Client: The target is an archaeal DsrE family protein: MCGKLLVVILSGDDQYKVQWGLRLALNSYRHPYGEKLVDDVKVLLFGLGCSIVNPKMPYYEKFKERINALTDASVEVATCVSIVKQINLEEESKVLGIKLVHASVYTSQCVSEGYTIMTF

The starting nanobody, numbered sequentially, is: QVQLVESGGGLVQAEGSLRLSCLVSGDVFRVLYMGWYRQAPGKQREFVARIWSDGDAYYADSVRGRFTISKDNSKKTLYLQMGSLQPEDTAVYYCRLNAGRAYWGQGTQVTVSS

Predicted starting complex, target first:
């Protein structure tokens, strides 16, 4: 049993934190040589992290590429439904295969299931 | 070896209905979601509908209220009920499965005549 990781992306205005957080999530789940390092990885977009799916964001194409890689690997990517509705990014999130969740409920469930939380 | 086989496409008049099916064969673990995508000639493939493993269903704005996605886990089959079809719905419809990796079907043609 190798553990479970929840990566929370908070700093959507810091392209380095966003990109390295998303990269860590993927590589922790699927090592470049195909070896799985943890049993499960989930990603939560929260706070300013919810805005990284905005096509007008600087570095949007890189963020989209990394999100697509995560979902293609079947790493669950979720976002805060309240925030994306407020900033009108609900459709953009759905198109990218992102699950809309209530962030407090989602994180509490991850804690109860033994996820270690890392924030970026 | 996992395979996705779509069926149920065809020619239908505007305002008509079709039901697409996608049969999943092979052993699949950790299903994240299944979904339908479509591609019209000369356009990019676009999201149509997705159903998560817990049963939550999401739809593109262009099909909301007209299409219904569902699954039958015992039959390993994904469905798309398409109603109130319009010529703009004409496309090749693809089934997608995310379960450890992404799998795609070969697609089924849907043609809606005016």
């Amino acid at each position: 049993m190798c553990g479970k990781l929840l990566v929370v992306i908070l700093s959507g205005d810091d392209q380095y934190k966003v990109q390295w957080g998303l990269r860590l999530a993927l590589n922790s789940y699927r090592h470049p040589y195909g070896e799985k390092l943890v049993d499960d990885v989930k990603v939560l977009l929260f706070g300013l992290g919810c805005s990284i799916v905005n096509p007008k964001m600087p570095y949007y194409e890189k963020f989209k590429e990394r999100i697509n890689a995560l979902t293609d690997a079947s790493v669950e990517v979720a976002t805060c439904v309240s925030i994306v509705k407020q900033i009108n990014l609900e459709e953009e999130s759905k198109v990218l295969g992102i699950k809309l969740v209530h962030a407090s409920v989602y994180t509490s469930q991850c804690v109860s299931e033994g996820y270690t939380i890392m924030t970026f | 070896q996992v395979q996705l086989v779509e069926s149920g496409g065809g020619l239908v008049q505007a305002e008509g209905s079709l039901r697409l099916s996608c049969l999943v064969s092979g052993d699949v673990f950790r299903v994240l979601y299944m979904g339908w995508y479509r591609q019209a000639p000369g356009k990019q493939r676009e999201f149509v509908a997705r159903i998560w493993s817990d049963g939550d269903a999401y739809y593109a704005d262009s099909v909301r209220g007209r299409f219904t996605i569902s699954k039958d886990n015992s039959k390993k089959t994904l469905y798309l009920q398409m109603g109130s079809l319009q010529p703009e719905d004409t496309a090749v419809y693809y089934c997608r499965l995310n379960a450890g990796r992404a799998y795609w079907g070969q697609g089924t043609q849907v043609t809606v005549s005016s």

Consultant: Every structure and binding effect here comes from prediction rather than a laboratory test.

Client: Does p.Gly100Phe bring stronger binding than the starting design?

Consultant: No, predicted binding weakens sharply. Gly100 in the binder's CDR3 just grazes target Ala73 and Ser74, and with phenylalanine no reliable complex emerges. The loop may need glycine's small size or flexibility.

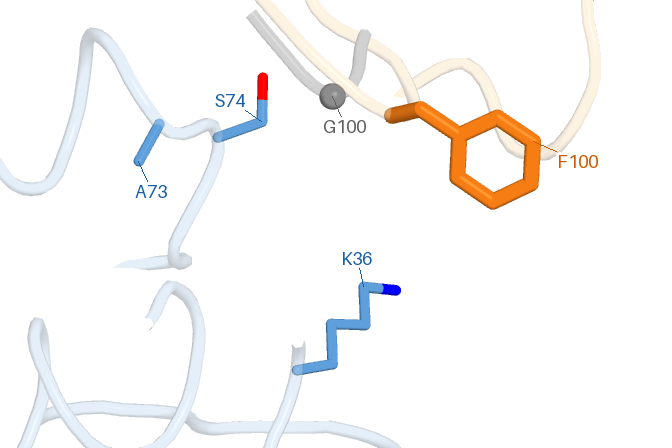
The p.Gly100Phe edit near target Ala73 and Ser74, with the old side chain gray, the new one orange and target residues blue. In every panel, a dashed line is a polar contact in that particular model; the text goes by what most predictions agree on, which may be fewer bonds.

Client: Can p.Arg50Ser, p.Asn98Ile and p.Ala102Val together be regarded as beneficial?

Consultant: No, they are predicted to be highly detrimental. Before the edits, Arg50 in CDR2 hydrogen-bonds to the backbone of target Lys94, while Asn98 and Ala102 in CDR3 bond to the backbones of target Thr71 and Asp72. Afterward the binding mode is uncertain, and no single edit can be blamed.

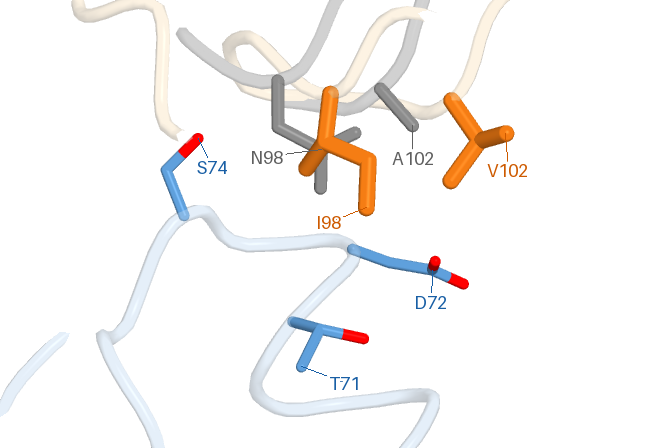
The p.Asn98Ile and p.Ala102Val edits with target Thr71, Asp72 and Ser74.

Client: I'm worried p.Tyr59Asp might wreck binding. Should I be?

Consultant: No, it is predicted to enhance binding, and this variant becomes the current lead. Tyr59 in CDR2 only skims target Glu91 and Lys94, whereas Asp59 bonds to Lys94 through its own backbone. Binder Asp61 gains a salt bridge to that lysine, though Ala102 loses target Asp72. A better fit around Lys94 may explain the gain.

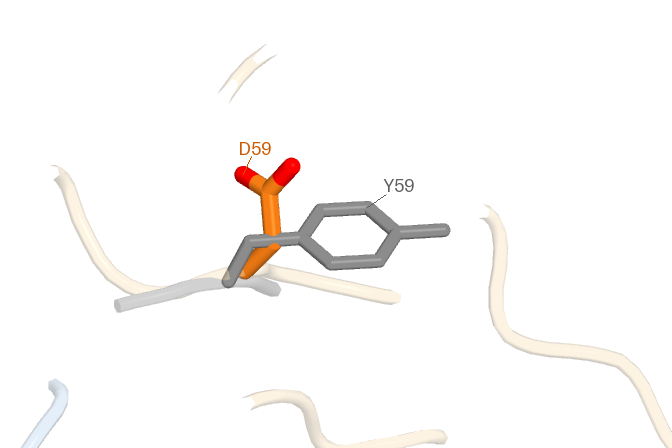
The p.Tyr59Asp edit, with no target residue close enough to be drawn.

Client: If p.Arg30Leu were made, would binding suffer?

Consultant: Yes, it is expected to suffer badly. Arg30 in CDR1 hydrogen-bonds to target Tyr29 and, through its backbone, Ser74, despite lying near positively charged Lys36. Leucine hardly reaches them, and binder Leu32 loses target Thr71. A greasy side chain seems a poor match for this polar patch.

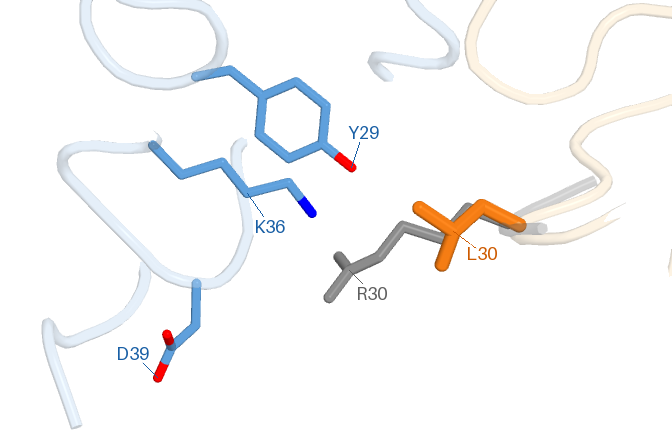
The p.Arg30Leu edit with target Tyr29, Lys36 and Asp39.

Client: Does p.Leu32Tyr give stronger binding than the current lead?

Consultant: No, modelled binding is far weaker. Leu32 in CDR1 nestles against target Thr71, Ser74, Val75 and Glu76. Tyrosine leaves the nanobody without a dependable placement, perhaps because its rigid ring is too bulky there.

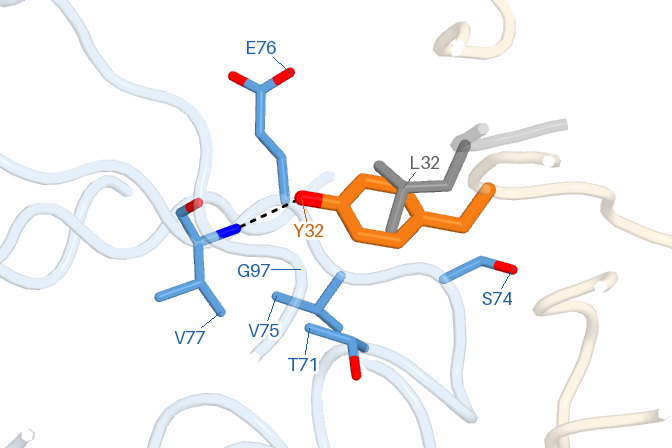
The p.Leu32Tyr edit with target Thr71, Ser74, Val75 and Glu76.

Client: Can p.Asp59Glu with p.Ala99Arg be considered beneficial?

Consultant: No, the pair is predicted to be very harmful. Asp59 supplies the backbone bond to target Lys94, and Ala99 in CDR3 lightly brushes target Ser74. With both side chains lengthened, no convincing complex appears. Crowding is possible, but either edit could be responsible.

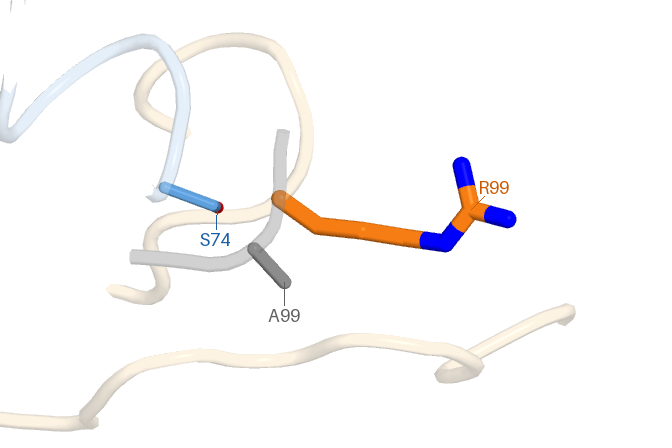
The p.Ala99Arg edit beside target Ser74.

Client: Should I worry about p.Gly100Phe on the current lead?

Consultant: Yes, binding is again predicted to worsen greatly. Here the backbone of Gly100 hydrogen-bonds to target Ser74, and phenylalanine once more leaves the docking unresolved. That suggests the loop lies too close to accommodate a ring.

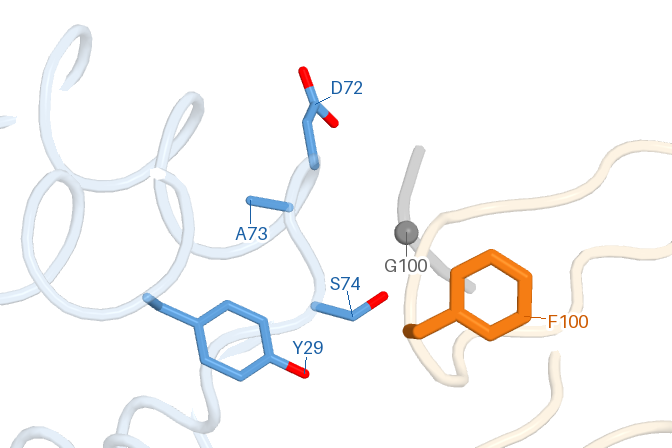
The p.Gly100Phe edit with target Tyr29, Asp72, Ala73 and Ser74.

Client: Would binding suffer with p.Tyr58Phe?

Consultant: Yes, the prediction is weaker binding. Tyr58 in CDR2 rests against target Lys94 and Leu100 and hydrogen-bonds to the Leu100 backbone. Phenylalanine keeps the packing and adds target Lys99, but lacks the hydroxyl for that bond. Binder Arg64 also comes near the like-charged target Lys94. A ring without its polar tip appears less suitable here.

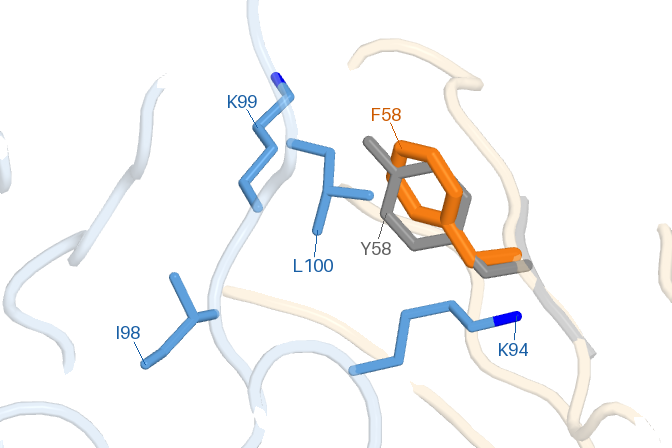
The p.Tyr58Phe edit with target Lys94, Ile98, Lys99 and Leu100.

Client: Do p.Arg30Gly, p.Ala99Ser and p.Gly100Tyr strengthen binding?

Consultant: No, computed binding drops steeply. In the current lead, Arg30 bonds to target Tyr29 and Ser74, Gly100 also bonds to Ser74, and Ala99 sits at its edge. The variant has no trustworthy arrangement. Another ring at position 100 is a plausible cause, though it isn't tested alone.

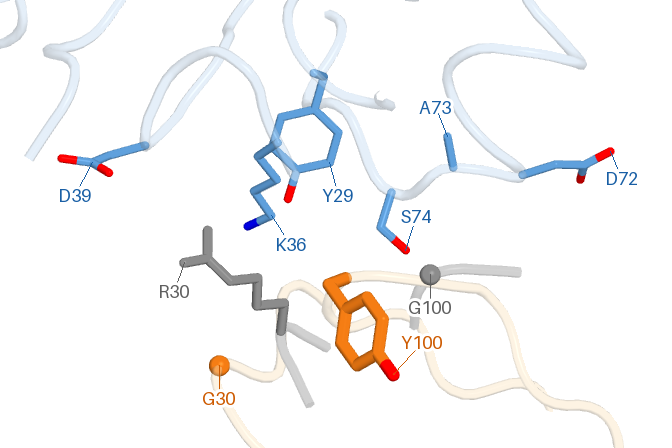
The p.Gly100Tyr and p.Arg30Gly edits with target Tyr29, Lys36, Asp39 and Ser74.

Client: Can p.Arg30Lys plus p.Arg50Gln be regarded as helpful?

Consultant: No, they are predicted to be strongly detrimental. Lys30 trades arginine's bonds to target Tyr29 and Ser74 for a salt bridge with Asp40. Gln50 keeps the bond to the backbone of target Lys94 but loses contact with Gly97. These modest changes don't readily explain so large a drop.

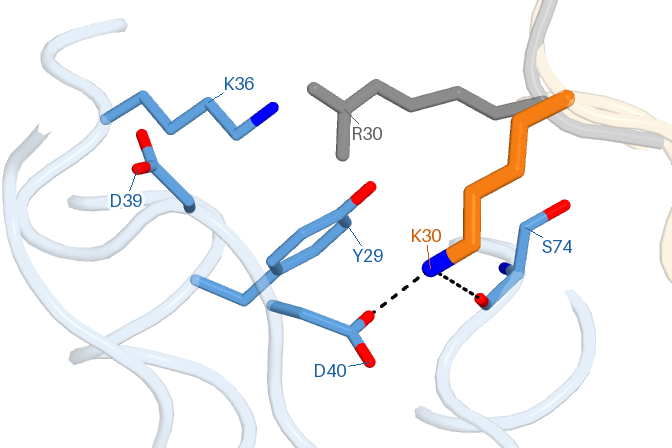
The p.Arg30Lys edit with target Tyr29, Lys36, Asp40 and Ser74.

Client: I'm worried about p.Tyr33Phe with p.Tyr58Asn. Should I be?

Consultant: No, predicted binding improves, and both edits join the current lead. Tyr33 in CDR1 leans on target Gly97, while Phe33 has no lasting contact. Asn58 still touches target Lys94 but gives up the packing and hydrogen bond with Leu100. Contacts are mostly lost, so they don't explain the gain, and neither edit can take sole credit.

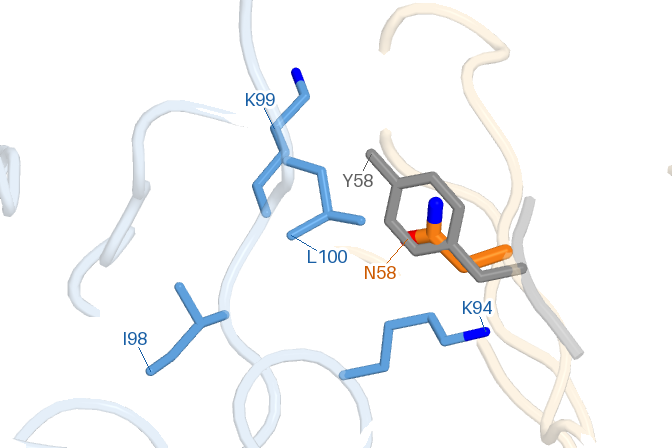
The p.Tyr58Asn edit with target Lys94, Ile98, Lys99 and Leu100.

Client: If p.Arg30Pro, p.Gly100Ser and p.Arg101Leu were made, would binding suffer?

Consultant: Yes, severely, according to the prediction. Arg30 now bonds to the backbone of target Asp39, and proline loses that hold. Ser100 drops glycine's backbone bonds to target Arg30 and Ser74. Position 101 in CDR3 stays at the fringe of target Asp72 and Ser74. Proline and serine may both restrict loop shape, but their effects can't be separated.

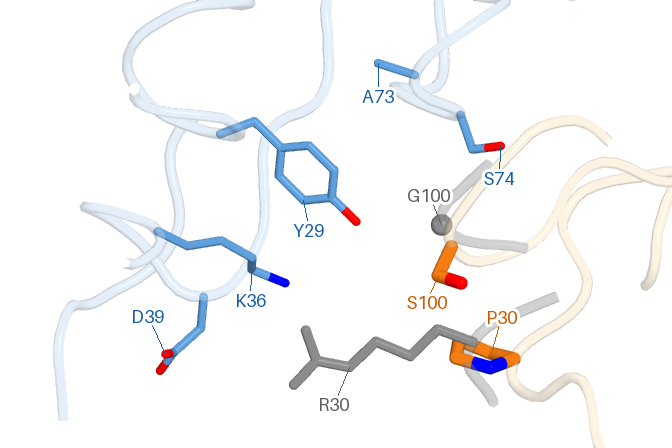
The p.Gly100Ser and p.Arg30Pro edits with target Tyr29, Lys36, Asp39 and Ser74.

Client: Does p.Arg50Leu bring stronger binding?

Consultant: No, binding is predicted to weaken. Arg50 bonds to the backbone of target Lys94 and lies against Gly97. Leucine cannot make that bond and scarcely meets Gly97, which binder Trp52 also loses. In this setting, nothing seems to compensate.

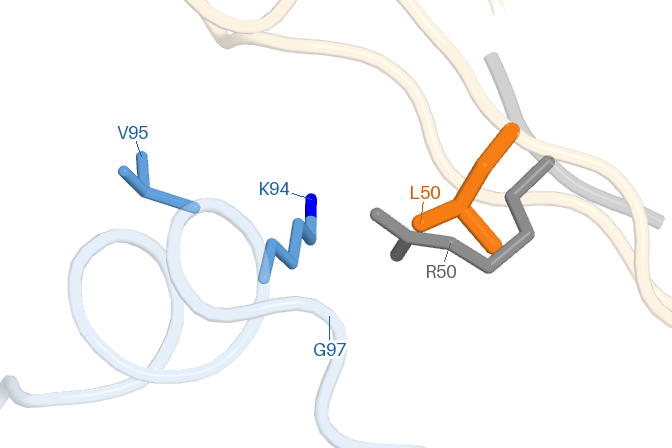
The p.Arg50Leu edit with target Lys94, Val95 and Gly97.

Client: Can p.Arg30Phe, p.Asp54Glu and p.Gly100Met be considered beneficial?

Consultant: No, their predicted effect is very damaging. The original residues provide Arg30's bond to target Asp39, a salt bridge from Asp54 in CDR2 to target Lys99, and Gly100's backbone bonds. No credible complex remains. This fits a need for glycine at 100, without isolating it.

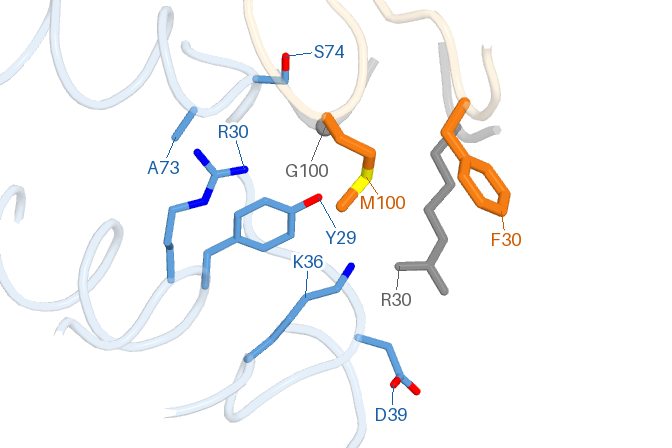
The p.Gly100Met and p.Arg30Phe edits with target Tyr29, Arg30, Lys36, Asp39 and Ser74.

Client: Might p.Asp59Gly with p.Asn98Ser wreck binding?

Consultant: No, predicted binding stays about the same, and the current lead stands. Gly59 keeps the bond to target Lys94, which runs through the binder's backbone and needs no side chain. Ser98 loses asparagine's bonds to target Thr71 and Ser74. New contacts from binder Leu32 to target Thr71 and Val75 may offset that.

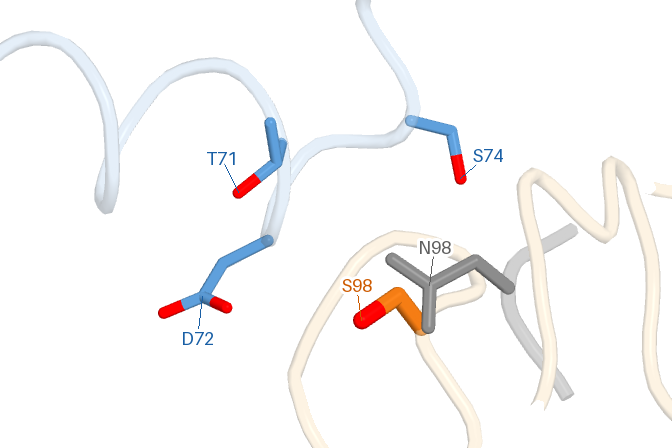
The p.Asn98Ser edit with target Thr71, Asp72 and Ser74.

Client: Would binding suffer with p.Arg101Gln and p.Ala102Leu?

Consultant: Yes, a large loss is predicted. Gln101, like arginine, is only marginally in contact with target Asp72 and Ser74. Leu102 presses on Asp72 more than alanine does, while binder Ala99 loses its backbone bond to Ser74. The added bulk may displace CDR3, or the lost charge may matter near that aspartate.

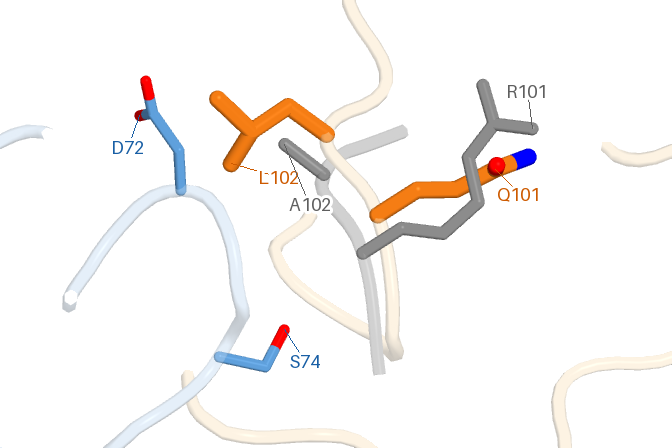
The p.Arg101Gln and p.Ala102Leu edits with target Asp72 and Ser74.

Client: Do p.Arg30Glu, p.Leu32Lys and p.Arg50Leu give stronger binding than the current lead?

Consultant: Yes, stronger binding is predicted, and all three are kept. Glu30 gives up the bond to target Asp39 but removes a positive charge beside Lys36. Lys32 loses leucine's contact with target Glu76, retains Ser74 and forms a salt bridge with Asp40. Leu50 lacks the bond to target Lys94 but sits against Gly97. Binder Phe33 and Trp52 also gain target Ser74 and Glu76, respectively. Since Leu50 alone is unfavorable, better charge matching in CDR1 plausibly drives the gain, though neither edit there is isolated.

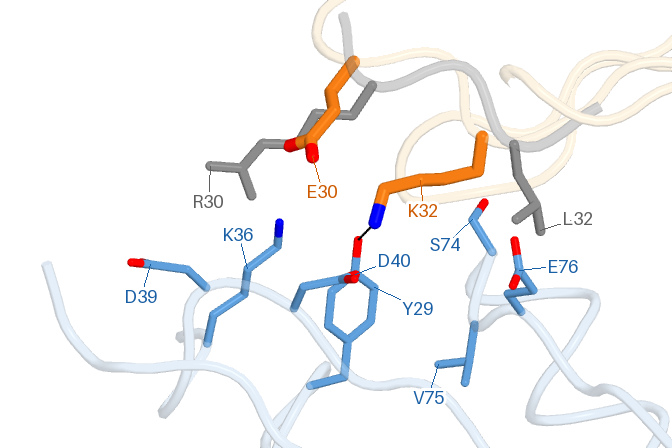
The p.Leu32Lys and p.Arg30Glu edits with target Lys36, Asp40, Ser74 and Glu76.

Client: Which design is best overall?

Consultant: That last variant, with a confidently modelled interface and far better predicted binding than the start. It carries p.Arg30Glu, p.Leu32Lys, p.Tyr33Phe, p.Arg50Leu, p.Tyr58Asn and p.Tyr59Asp: QVQLVESGGGLVQAEGSLRLSCLVSGDVFEVKFMGWYRQAPGKQREFVALIWSDGDANDADSVRGRFTISKDNSKKTLYLQMGSLQPEDTAVYYCRLNAGRAYWGQGTQVTVSS

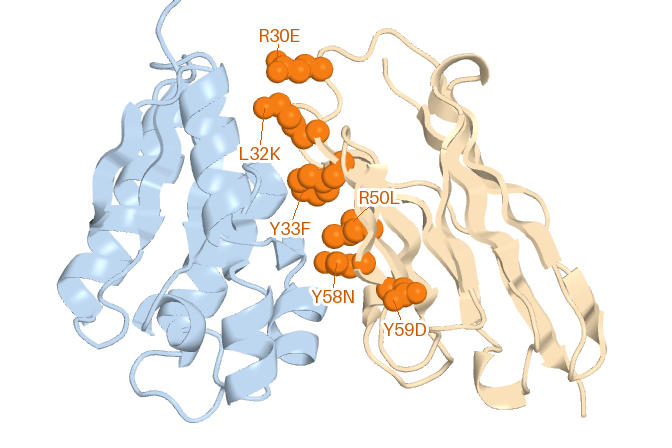
The final complex, with the target pale blue, the binder pale orange and side chains that differ from the start as orange spheres.

Client: So what does this target want from a binder?

Consultant: The predictions favor a compact CDR3 whose backbone, from Ala99 to Ala102, hydrogen-bonds to target Ser74 and Asp72, supported by polar Asn98. They favor complementary charges: binder Lys32 with target Asp40, Arg96 with Asp72, Asp54 with Lys99, and Asp61 with Lys94. Position 59 also holds target Lys94, through its backbone, and seems content with a small residue.

Aromatic side chains supply much of the packing: binder Phe33 on target Thr71 and Ser74, Phe47 on Lys94 and Val95, and Trp52 on Glu76, Ile98 and Lys99.

The predictions argue against replacing Gly100, putting tyrosine at 32 or a hydrophobic residue at 30, and introducing Phe58 or Leu50 alone. Enlarging 99 or 102 also looks risky, though that evidence comes only from combined edits.